Q: A glycine, with no side chain at all, sits in a loop between two helices at this site. The target is a metal-sensing transcriptional repressor from Comamonadaceae, and the binder is an antibody Fv.

The target sequence: MSMVKDEAGKKALCDRLARVEGQLRGLQKLIQAEAESEKVAQQMTAARKALDKAFFALVATLIAEGQVDSDEVAALLLRFA

The starting design: VH: EVQLQQSGPVLVKPGASVKISCKASGYTFTRASMHWVRQSNGKSLEWIGRIDPKNDETSYKHNFKDKASLTVDKSSSTAYMELHSLTSEDSAVYYCARSFLNYWGQGTTLTVSS VL: QAVVTQESALTTSPGETVTLTCRSSTGAITKRHLVNWVQEKPDHLFTGLIAGTRIILPGVPARFSGSLIGDKAALTITGAQTEDEAIYFCALEEDKRLVFGGGTKLTVL

Predicted starting complex, target first:
């Protein structure tokens, strides 16, 4: 069963994930270029926060749509949050 | 748009039973449990119980176990709460609220008066 | 059964950050719990703000956030507005049962 069925919702989520993907590629370049450890840590933290926001946006969408069993949504929160 | 539309205000005498309805729209009714909550004298909220429309499974707060009966009608996407043996202490505004409490009905005022 | 405790009243000013807390009598509130936050405005208008401890619901102003702070759940309003004057309830979900806190009356002067 699809987690998110609304096309605009799927696009918004995938756009958030694409941003994280770009951040991770940039981070790889920083590490390969031997950037300062504080700069690497700052960028890694930014990417981690962006991914967390994507996860919370996914869950908020599932709650709002009400098309996925609410017990399953609660289980996602308890297992993965 | 998710909406929970409750039945209108009720005035009854002590000892009566009433049935309050909550018609849901804008989502798949069987995918989310419905909570029932009351608020007495504009004060704190008190959870009464929950029903899962998928399988009719219910949970009740202990002191409401014999006071309230929760049911659903899947064909009309409507949840019901029947309250039994009413006393003046049951006078309150009663709400239905969907799982995660993100959507609430408008409330049903119940007045129990001699 | 758990008793859920909230501050009875808090006063803040527009632009200030205020944090409301939600504590369980049975122990720490952790990631194994789900806490929902609800706003009550005049005329019995209830609006969900936070689901599952940290999920900001769609349409809720960005100044609202949910978190765990120590052994409590918290609702933080960063840059309070006058329209945030309301009563705020937390609801602790455990084993398909809910327990509401007593509610916090927030005054914004």
């Amino acid at each position: 069963m699809s987690m998110v069925k609304d096309e605009a919702g799927k696009k918004a989520l995938c756009d958030r994930l694409a941003r994280v993907e770009g951040q991770l590629r940039g981070l790889q370049k920083l590490i390969q270029a031997e950037a300062e450890s504080e700069k690497v840590a700052q960028q890694m933290t930014a990417a981690r926060k962006a991914l967390d926001k994507a996860f919370f946006a996914l869950v908020a969408t599932l709650i709002a749509e009400g098309q996925v069993d609410s017990d399953e949504v609660a289980a996602l929160l308890l297992r993965f949050a | 748009e998710v909406q929970l539309q409750q039945s209108g205000p009720v005035l009854v005498k002590p000892g009566a039973s009433v049935k309050i309805s909550c018609k849901a729209s804008g989502y798949t009714f069987t995918r989310a449990s419905m909570h029932w909550v009351r608020q007495s004298n504009g004060k704190s909220l008190e959870w009464i119980g929950r029903i899962d429309p998928k399988n009719d499974e219910t949970s009740y707060k202990h002191n409401f176990k014999d006071k309230a009966s929760l049911t659903v009608d899947k064909s009309s996407s409507t949840a019901y709460m029947e309250l039994h043996s009413l006393t003046s202490e049951d006078s309150a505004v009663y709400y239905c609220a969907r799982s995660f409490l993100n959507y609430w009905g408008q409330g049903t005022t119940l007045t129990v008066s001699s | 059964q758990a008793v859920v405790t909230q501050e009875s009243a808090l006063t803040t000013s527009p632009g200030e950050t205020v944090t409301l807390t939600c504590r369980s009598s049975t122990g720490a509130i952790t990631k194994r719990h789900l806490v929902n936050w609800v706003q009550e405005k005049p005329d019995h208008l209830f609006t969900g703000l936070i689901a599952g401890t940290r999920i900001i619901l769609p349409g809720v102003p960005a100044r609202f956030s949910g978190s765990l702070i120590g052994d409590k759940a918290a609702l933080t309003i960063t840059g309070a507005q006058t329209e945030d004057e309301a009563i705020y309830f937390c609801a602790l979900e455990e084993d398909k049962r809910l327990v509401f806190g007593g509610g916090t009356k927030l005054t914004v002067l």

How should I read the comparisons?

A: Every structure and every verdict on binding here is computed, not measured. Each candidate is made from the incumbent, the best design so far, and compared with it. Numbering runs sequentially along each chain, with no antibody scheme. Binder residues are marked heavy-chain or light-chain, and the rest are the target's.

Q: What comes of tryptophan in place of heavy-chain Phe100, in CDR-H3, with glycine in place of light-chain Pro58, in CDR-L2?

A: Predicted binding is about the same, so neither swap is kept. Like the phenylalanine, the tryptophan lies against Ile63, Val73, Ala74 and Leu77, and it meets Ser70 with a hydrogen bond. The glycine gives up the proline's contact with Ala60 and Ala64, and some contacts elsewhere lapse. A gain may offset a loss, but the pair cannot show that.

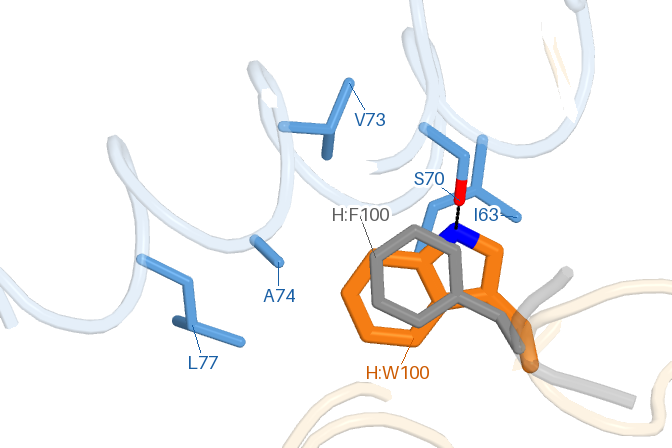
Tryptophan (orange) in place of heavy-chain Phe100 (gray), with target Ile63, Ser70, Val73, Ala74 and Leu77 in blue. Throughout, dashed lines are the polar contacts of just the one model drawn; the text counts only contacts that most of the models share.

Q: And isoleucine in place of light-chain Pro58?

A: Predicted binding is stronger, and this candidate becomes the incumbent. Isoleucine rests on the same Ala60 and Ala64, while heavy-chain Phe100 loses Leu77, so new partners do not explain the gain. The branched hydrocarbon may simply fit better over the small alanines on this helix.

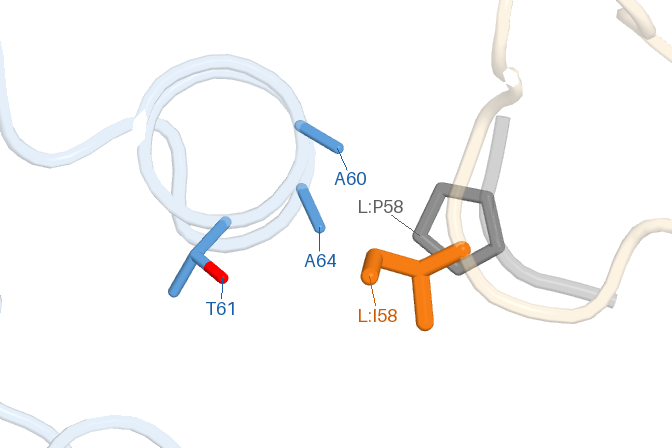
Isoleucine in place of light-chain Pro58, beside Ala60, Thr61 and Ala64.

Q: What about threonine in place of heavy-chain Ser33, in CDR-H1?

A: It leaves predicted binding essentially unchanged, and the serine stays. Where serine only grazes Ser70, threonine hydrogen-bonds to it through its own backbone. The added methyl group seems to offer little.

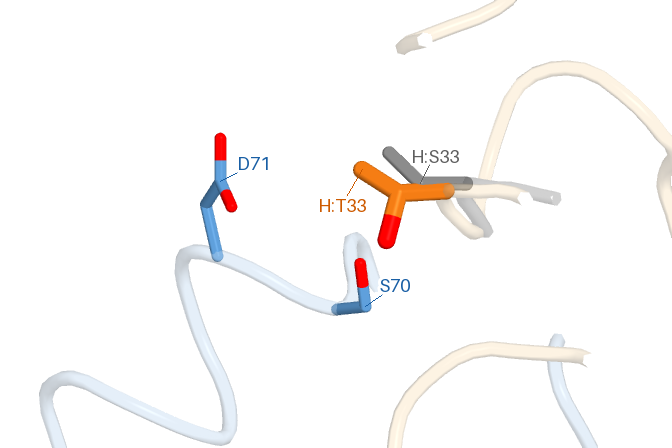
Threonine in place of heavy-chain Ser33, near Ser70 and Asp71.

Q: How does alanine in place of heavy-chain Arg98, in CDR-H3, fare?

A: Predicted binding is weaker, so the swap is dropped. The arginine donates a hydrogen bond to the backbone of Ile63, whereas alanine has no lasting contact with the target. Heavy-chain Arg31 gains a backbone hydrogen bond to Ser70, apparently without making up the difference. The cost might come from leaving so small a side chain at the base of the loop.

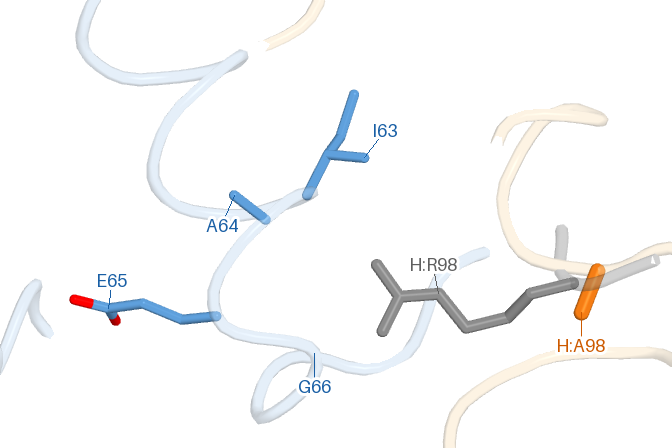
Alanine in place of heavy-chain Arg98, with Ile63, Ala64, Glu65 and Gly66.

Q: Suppose a candidate has tryptophan in place of heavy-chain Tyr27, in CDR-H1, and phenylalanine in place of light-chain Leu34, in CDR-L1?

A: Together they make predicted binding stronger, and both are carried forward. The tyrosine by now only skims Glu65 and Gly66, while tryptophan settles against Gly66, where the lack of a side chain lets a flat ring approach the backbone. The leucine covers Ala74, Leu77 and Leu78, and the phenylalanine shifts along that helix to Ser70, Val73 and Ala74.

The neighbours rearrange too. Heavy-chain Ser33 gains hydrogen bonds to Asp69, heavy-chain Asp52 comes near that same negative charge, and heavy-chain Arg31 lets go of Val68, Asp69 and Ser70. Neither swap can take the credit alone.

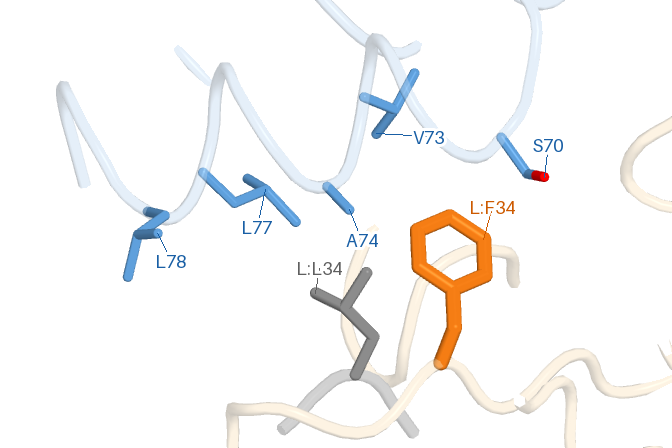
Phenylalanine in place of light-chain Leu34, with Ser70, Val73, Ala74, Leu77 and Leu78.

Q: What does proline in place of light-chain Phe34 do?

A: It gives weaker predicted binding, and the incumbent stands. Proline loses the ring's hold on Ser70, Val73 and Ala74. The bonds from heavy-chain Ser33 to Asp69 also vanish, although heavy-chain Thr28 and heavy-chain Arg31 regain contacts with the target's loop. This position probably needs enough bulk to reach the helix, and proline may also distort the binder's backbone.

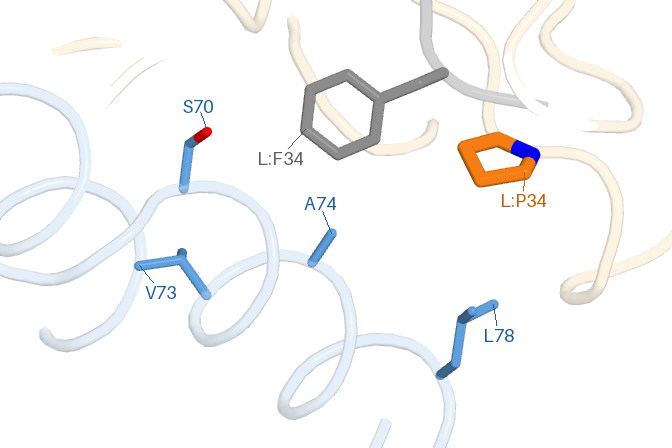
Proline in place of light-chain Phe34, with Ser70, Val73, Ala74 and Leu78.

Q: And proline in place of light-chain Ile58, restoring the starting residue?

A: Predicted binding is weaker with the reversal, so isoleucine remains. In this incumbent it reaches Thr61 as well as Ala60 and Ala64, while proline touches only the alanines. Fuller coverage of the helix is a plausible reason for the preference.

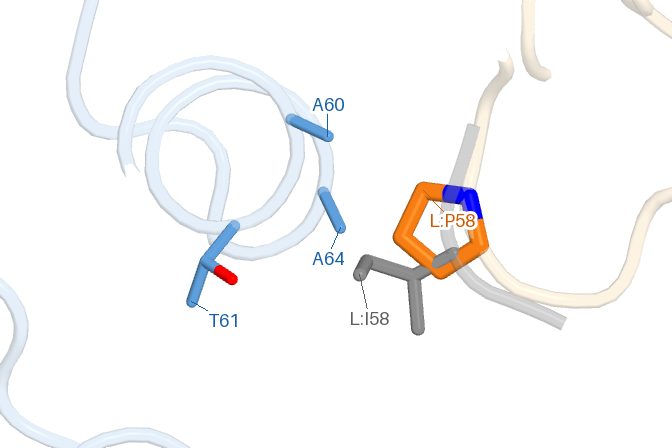
Proline in place of light-chain Ile58, beside Ala60, Thr61 and Ala64.

Q: What happens with tyrosine in place of heavy-chain Phe100?

A: Predicted binding is much weaker, and the swap is discarded. The phenylalanine now nestles among Ile63, Val68, Asp69, Ser70 and Val73. Tyrosine adds hydrogen bonds to the backbone of Asp69 and Ser70 but loses the close fit with Val68 and Asp69, and light-chain Ile58 slips off Thr61. Burying a hydroxyl means stripping away its water, which may cost more here than the new bonds repay.

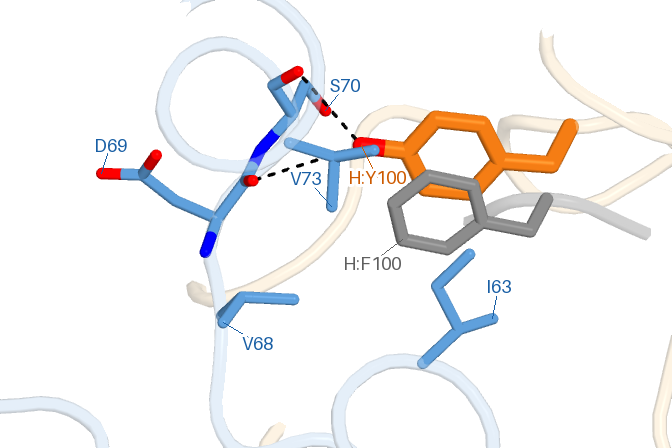
Tyrosine in place of heavy-chain Phe100, among Ile63, Val68, Asp69, Ser70 and Val73.

Q: How about asparagine in place of heavy-chain Arg98?

A: Predicted binding holds roughly level, and arginine is retained. Its hydrogen bonds to the backbone of Ile63 and Ala64 disappear with nothing stable replacing them. Heavy-chain Trp27 also leaves Gly66, and light-chain Ile58 leaves Thr61. The arginine's bonds therefore look dispensable here, and the contacts do not explain why asparagine is tolerated when alanine, in an earlier incumbent, is not.

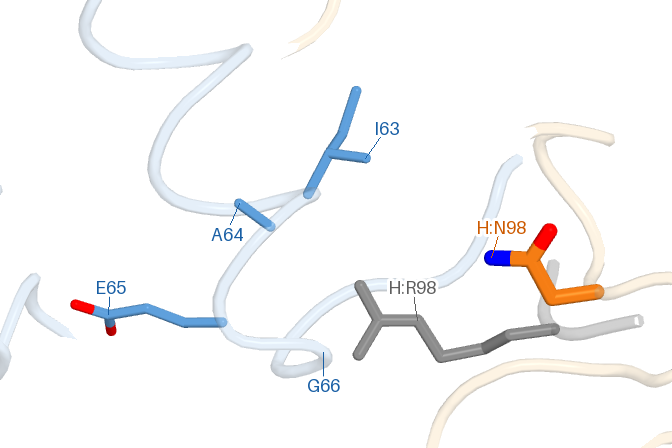
Asparagine in place of heavy-chain Arg98, with Ile63, Ala64, Glu65 and Gly66.

Q: And glutamine in place of heavy-chain Arg50, in CDR-H2?

A: There is no real change in predicted binding, or any in the incumbent. The arginine forms a salt bridge with Asp69, and glutamine finds no regular partner. The bridge may be worth little overall, as is common when water competes for both charges.

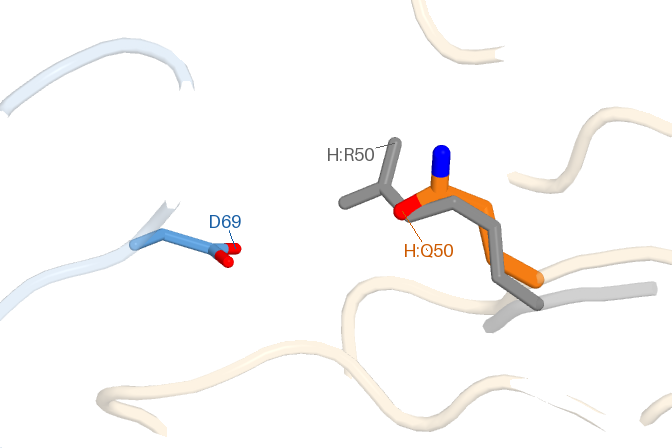
Glutamine in place of heavy-chain Arg50, near Asp69.

Q: What follows from valine in place of heavy-chain Ala32, in CDR-H1?

A: Stronger predicted binding makes this candidate the incumbent. Alanine only brushes Val68 and Asp69, whereas valine sits against Gly66. A compact, branched, nonpolar side chain seems to fill a small space beside the target's loop without disturbing the surrounding contacts.

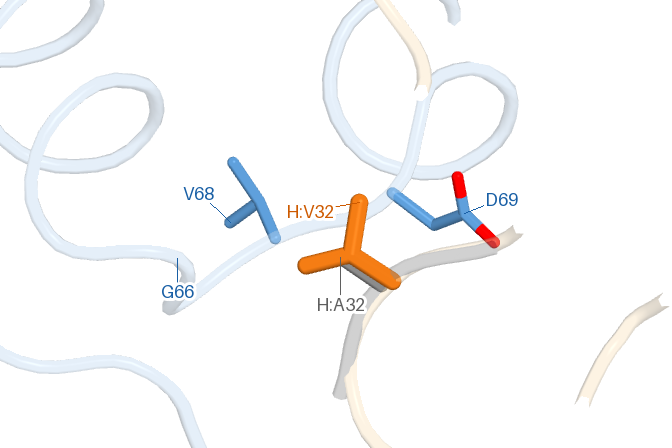
Valine in place of heavy-chain Ala32, with Gly66, Val68 and Asp69.

Q: What about leucine in place of heavy-chain Val32, along with threonine in place of light-chain Lys31, in CDR-L1?

A: For this pair predicted binding is weaker, and neither is adopted. Leucine leans on Asp69 instead of Gly66, and threonine loses the lysine's faint touch on Leu78. Heavy-chain Arg98 also loses its bond to Ile63, and light-chain Ile58 its contact with Thr61. Leucine may be too long for the space, though the effects of the swaps cannot be separated.

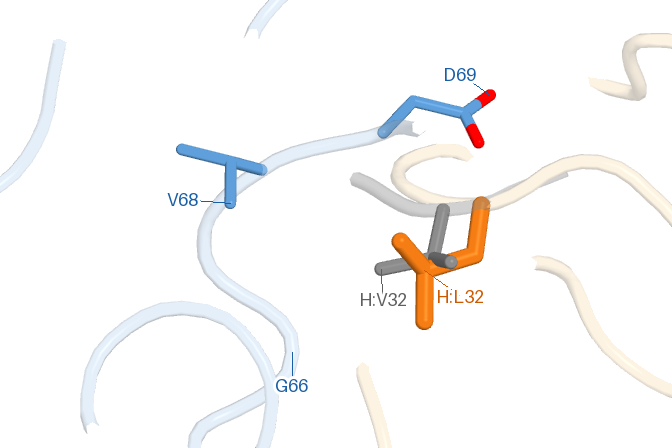
Leucine in place of heavy-chain Val32, with Gly66, Val68 and Asp69.

Q: And histidine in place of heavy-chain Val32, by itself?

A: Predicted binding comes out weaker, so valine stays. Histidine still meets Gly66, but heavy-chain Arg31 loses its hydrogen bond to Ser2, heavy-chain Arg98 loses its bond to Ile63, and light-chain Phe34 parts from Ser70. The larger, more polar ring appears to keep the local contact at its neighbours' expense.

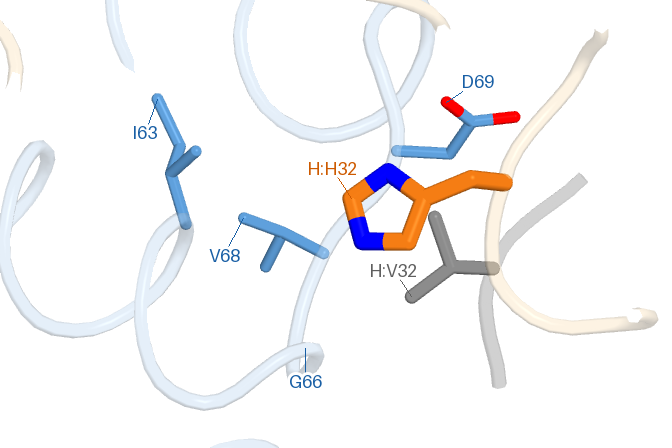
Histidine in place of heavy-chain Val32, with Ile63, Gly66, Val68 and Asp69.

Q: How does tryptophan in place of heavy-chain Phe100 fare with asparagine in place of light-chain Ile58?

A: The combination has weaker predicted binding and is set aside. Tryptophan keeps Ile63 and Val73 and hydrogen-bonds to Ser70, but trades Val68 and Asp69 for Ala74 and Leu77. Light-chain Phe34 moves from Ser70 and Val73 to Leu77 and Leu78. The polar asparagine retains only Ala64, giving up Ala60 and Thr61. Either the shifted rings or the uncovered helix could be responsible.

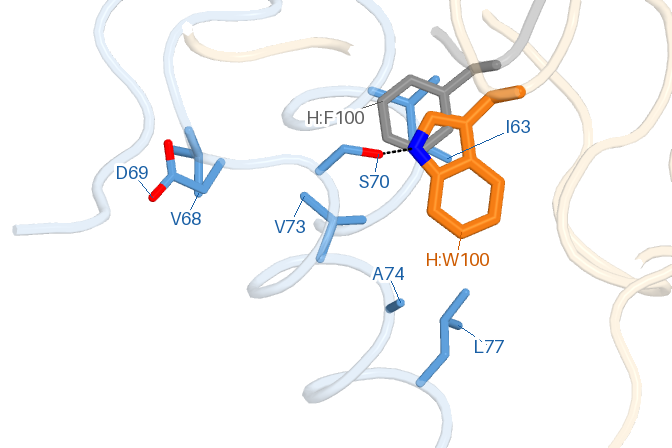
Tryptophan in place of heavy-chain Phe100, with Ile63, Val68, Asp69, Ser70, Val73, Ala74 and Leu77.

Q: What does glycine in place of light-chain Arg32, in CDR-L1, do?

A: Predicted binding hardly moves, and the incumbent is unchanged. Arginine makes only glancing contact with Leu78, and glycine makes none that persists. Since the whole side chain can go, it probably contributes little at this edge.

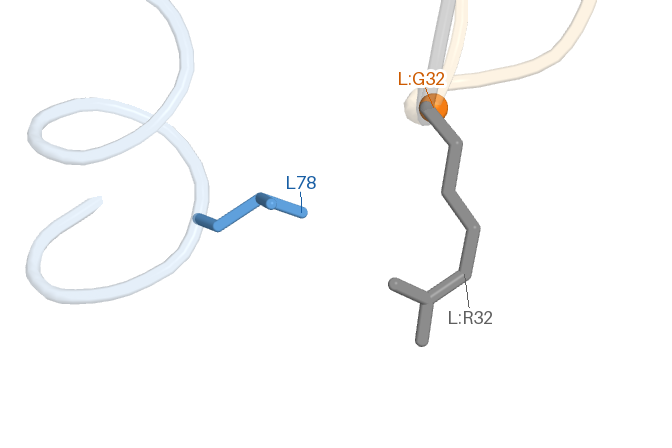
Glycine in place of light-chain Arg32, near Leu78.

Q: What of tyrosine in place of heavy-chain Phe100, now that heavy-chain Val32 is present?

A: Here too predicted binding is weaker, and phenylalanine is kept. This time tyrosine preserves the contacts with Ile63, Val68, Asp69, Ser70 and Val73, and adds hydrogen bonds to the backbone of Val68, Asp69 and Ser70. Elsewhere, heavy-chain Arg31 loses Ser2. Lost packing at the ring cannot explain both tyrosine results, so the cost of burying the hydroxyl is the more consistent inference.

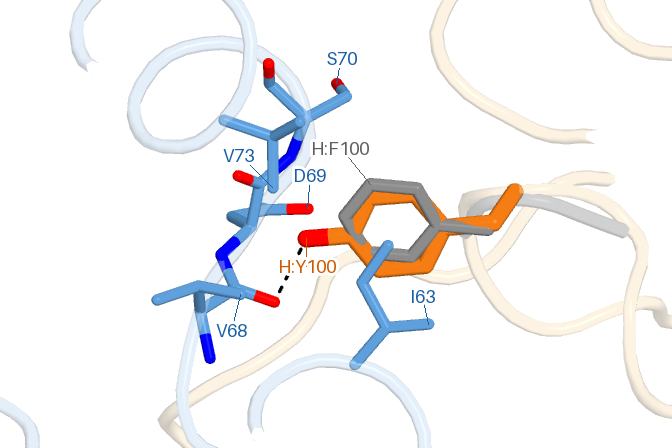
Tyrosine in place of heavy-chain Phe100, with Ile63, Val68, Asp69, Ser70 and Val73.

Q: And arginine in place of heavy-chain Tyr103, in CDR-H3, with alanine in place of light-chain Arg32?

A: Predicted binding is much as before, so neither is carried forward. The tyrosine's slight contact with Ala64 goes, the alanine skims Leu78 as its predecessor does, and heavy-chain Arg31 loses its bond to Ser2. Both swapped positions look peripheral.

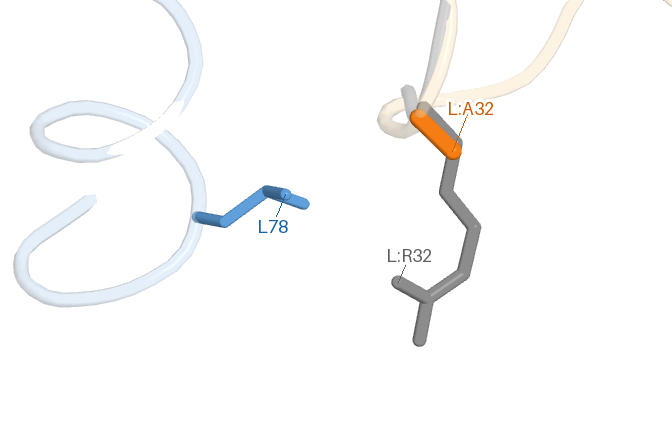
Alanine in place of light-chain Arg32, near Leu78.

Q: What happens with arginine in place of heavy-chain Val32?

A: Predicted binding is far weaker, and valine keeps its place. Arginine still touches Gly66 and adds hydrogen bonds to the backbone of Leu62, Ile63 and Val68. Around it, heavy-chain Ser33 loses its bonds to Asp69, heavy-chain Arg31 exchanges Ser2 for a salt bridge with Asp69 and a backbone bond with Ser70, and heavy-chain Asp52 approaches the like-charged Asp71. Fitting a long, charged side chain into a small space probably outweighs the added bonds.

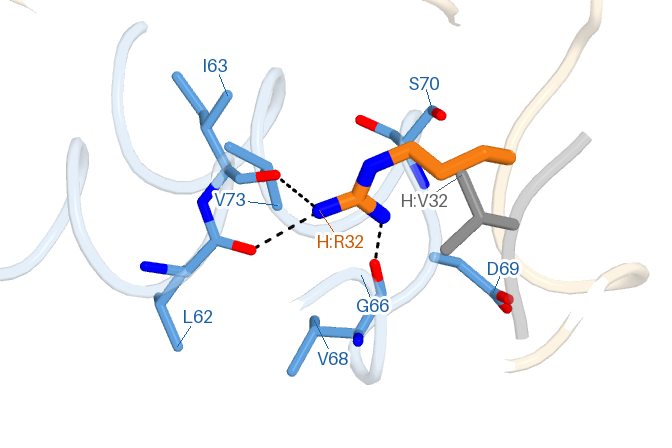
Arginine in place of heavy-chain Val32, with Leu62, Ile63, Gly66, Val68, Asp69, Ser70 and Val73.

Q: Which design is best overall?

A: It has tryptophan in place of heavy-chain Tyr27, valine in place of heavy-chain Ala32, phenylalanine in place of light-chain Leu34 and isoleucine in place of light-chain Pro58. Its predicted binding is far stronger than the starting design's, with moderate confidence in the modelled interface.

Its sequence: VH: EVQLQQSGPVLVKPGASVKISCKASGWTFTRVSMHWVRQSNGKSLEWIGRIDPKNDETSYKHNFKDKASLTVDKSSSTAYMELHSLTSEDSAVYYCARSFLNYWGQGTTLTVSS VL: QAVVTQESALTTSPGETVTLTCRSSTGAITKRHFVNWVQEKPDHLFTGLIAGTRIILIGVPARFSGSLIGDKAALTITGAQTEDEAIYFCALEEDKRLVFGGGTKLTVL

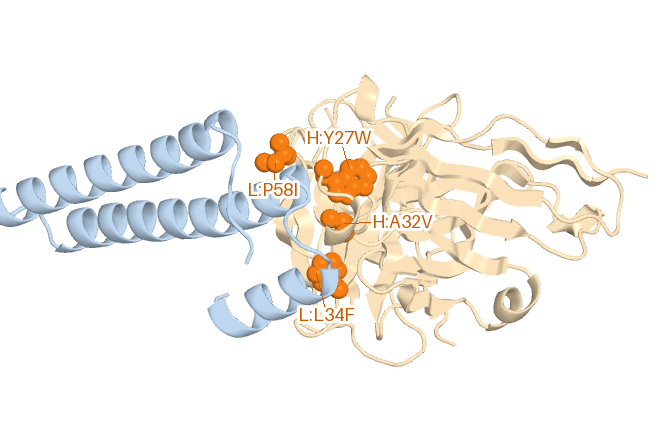
The whole final complex, with the target pale blue, the binder pale orange and the side chains that differ from the start as orange spheres.

Q: So what does this target want from a binder?

A: The predictions favor closely fitted nonpolar side chains. At the centre, heavy-chain Phe100 places a plain aromatic ring between Ile63, Val73 and the loop joining their helices. Light-chain Ile58 covers Ala60, Thr61 and Ala64, and a bulky residue such as light-chain Phe34 reaches Ser70, Val73 and Ala74. Beside Gly66, the compact heavy-chain Val32 is preferred, and heavy-chain Trp27 lies there too, though its own contribution is never isolated.

Unchanged residues complete the modelled interface. Light-chain Ile55 and light-chain Leu57 extend the hydrophobic contact around Ile63, while heavy-chain Ser33 and heavy-chain Ser99 hydrogen-bond to Asp69.

The predictions argue against tyrosine at heavy-chain 100, large polar or charged residues at heavy-chain 32, alanine at heavy-chain 98, and proline at light-chain 34 or 58. They are largely indifferent to the salt bridge from heavy-chain Arg50 and to the side chain at light-chain 32. On this surface they favor shape and fit over extra hydrogen bonds.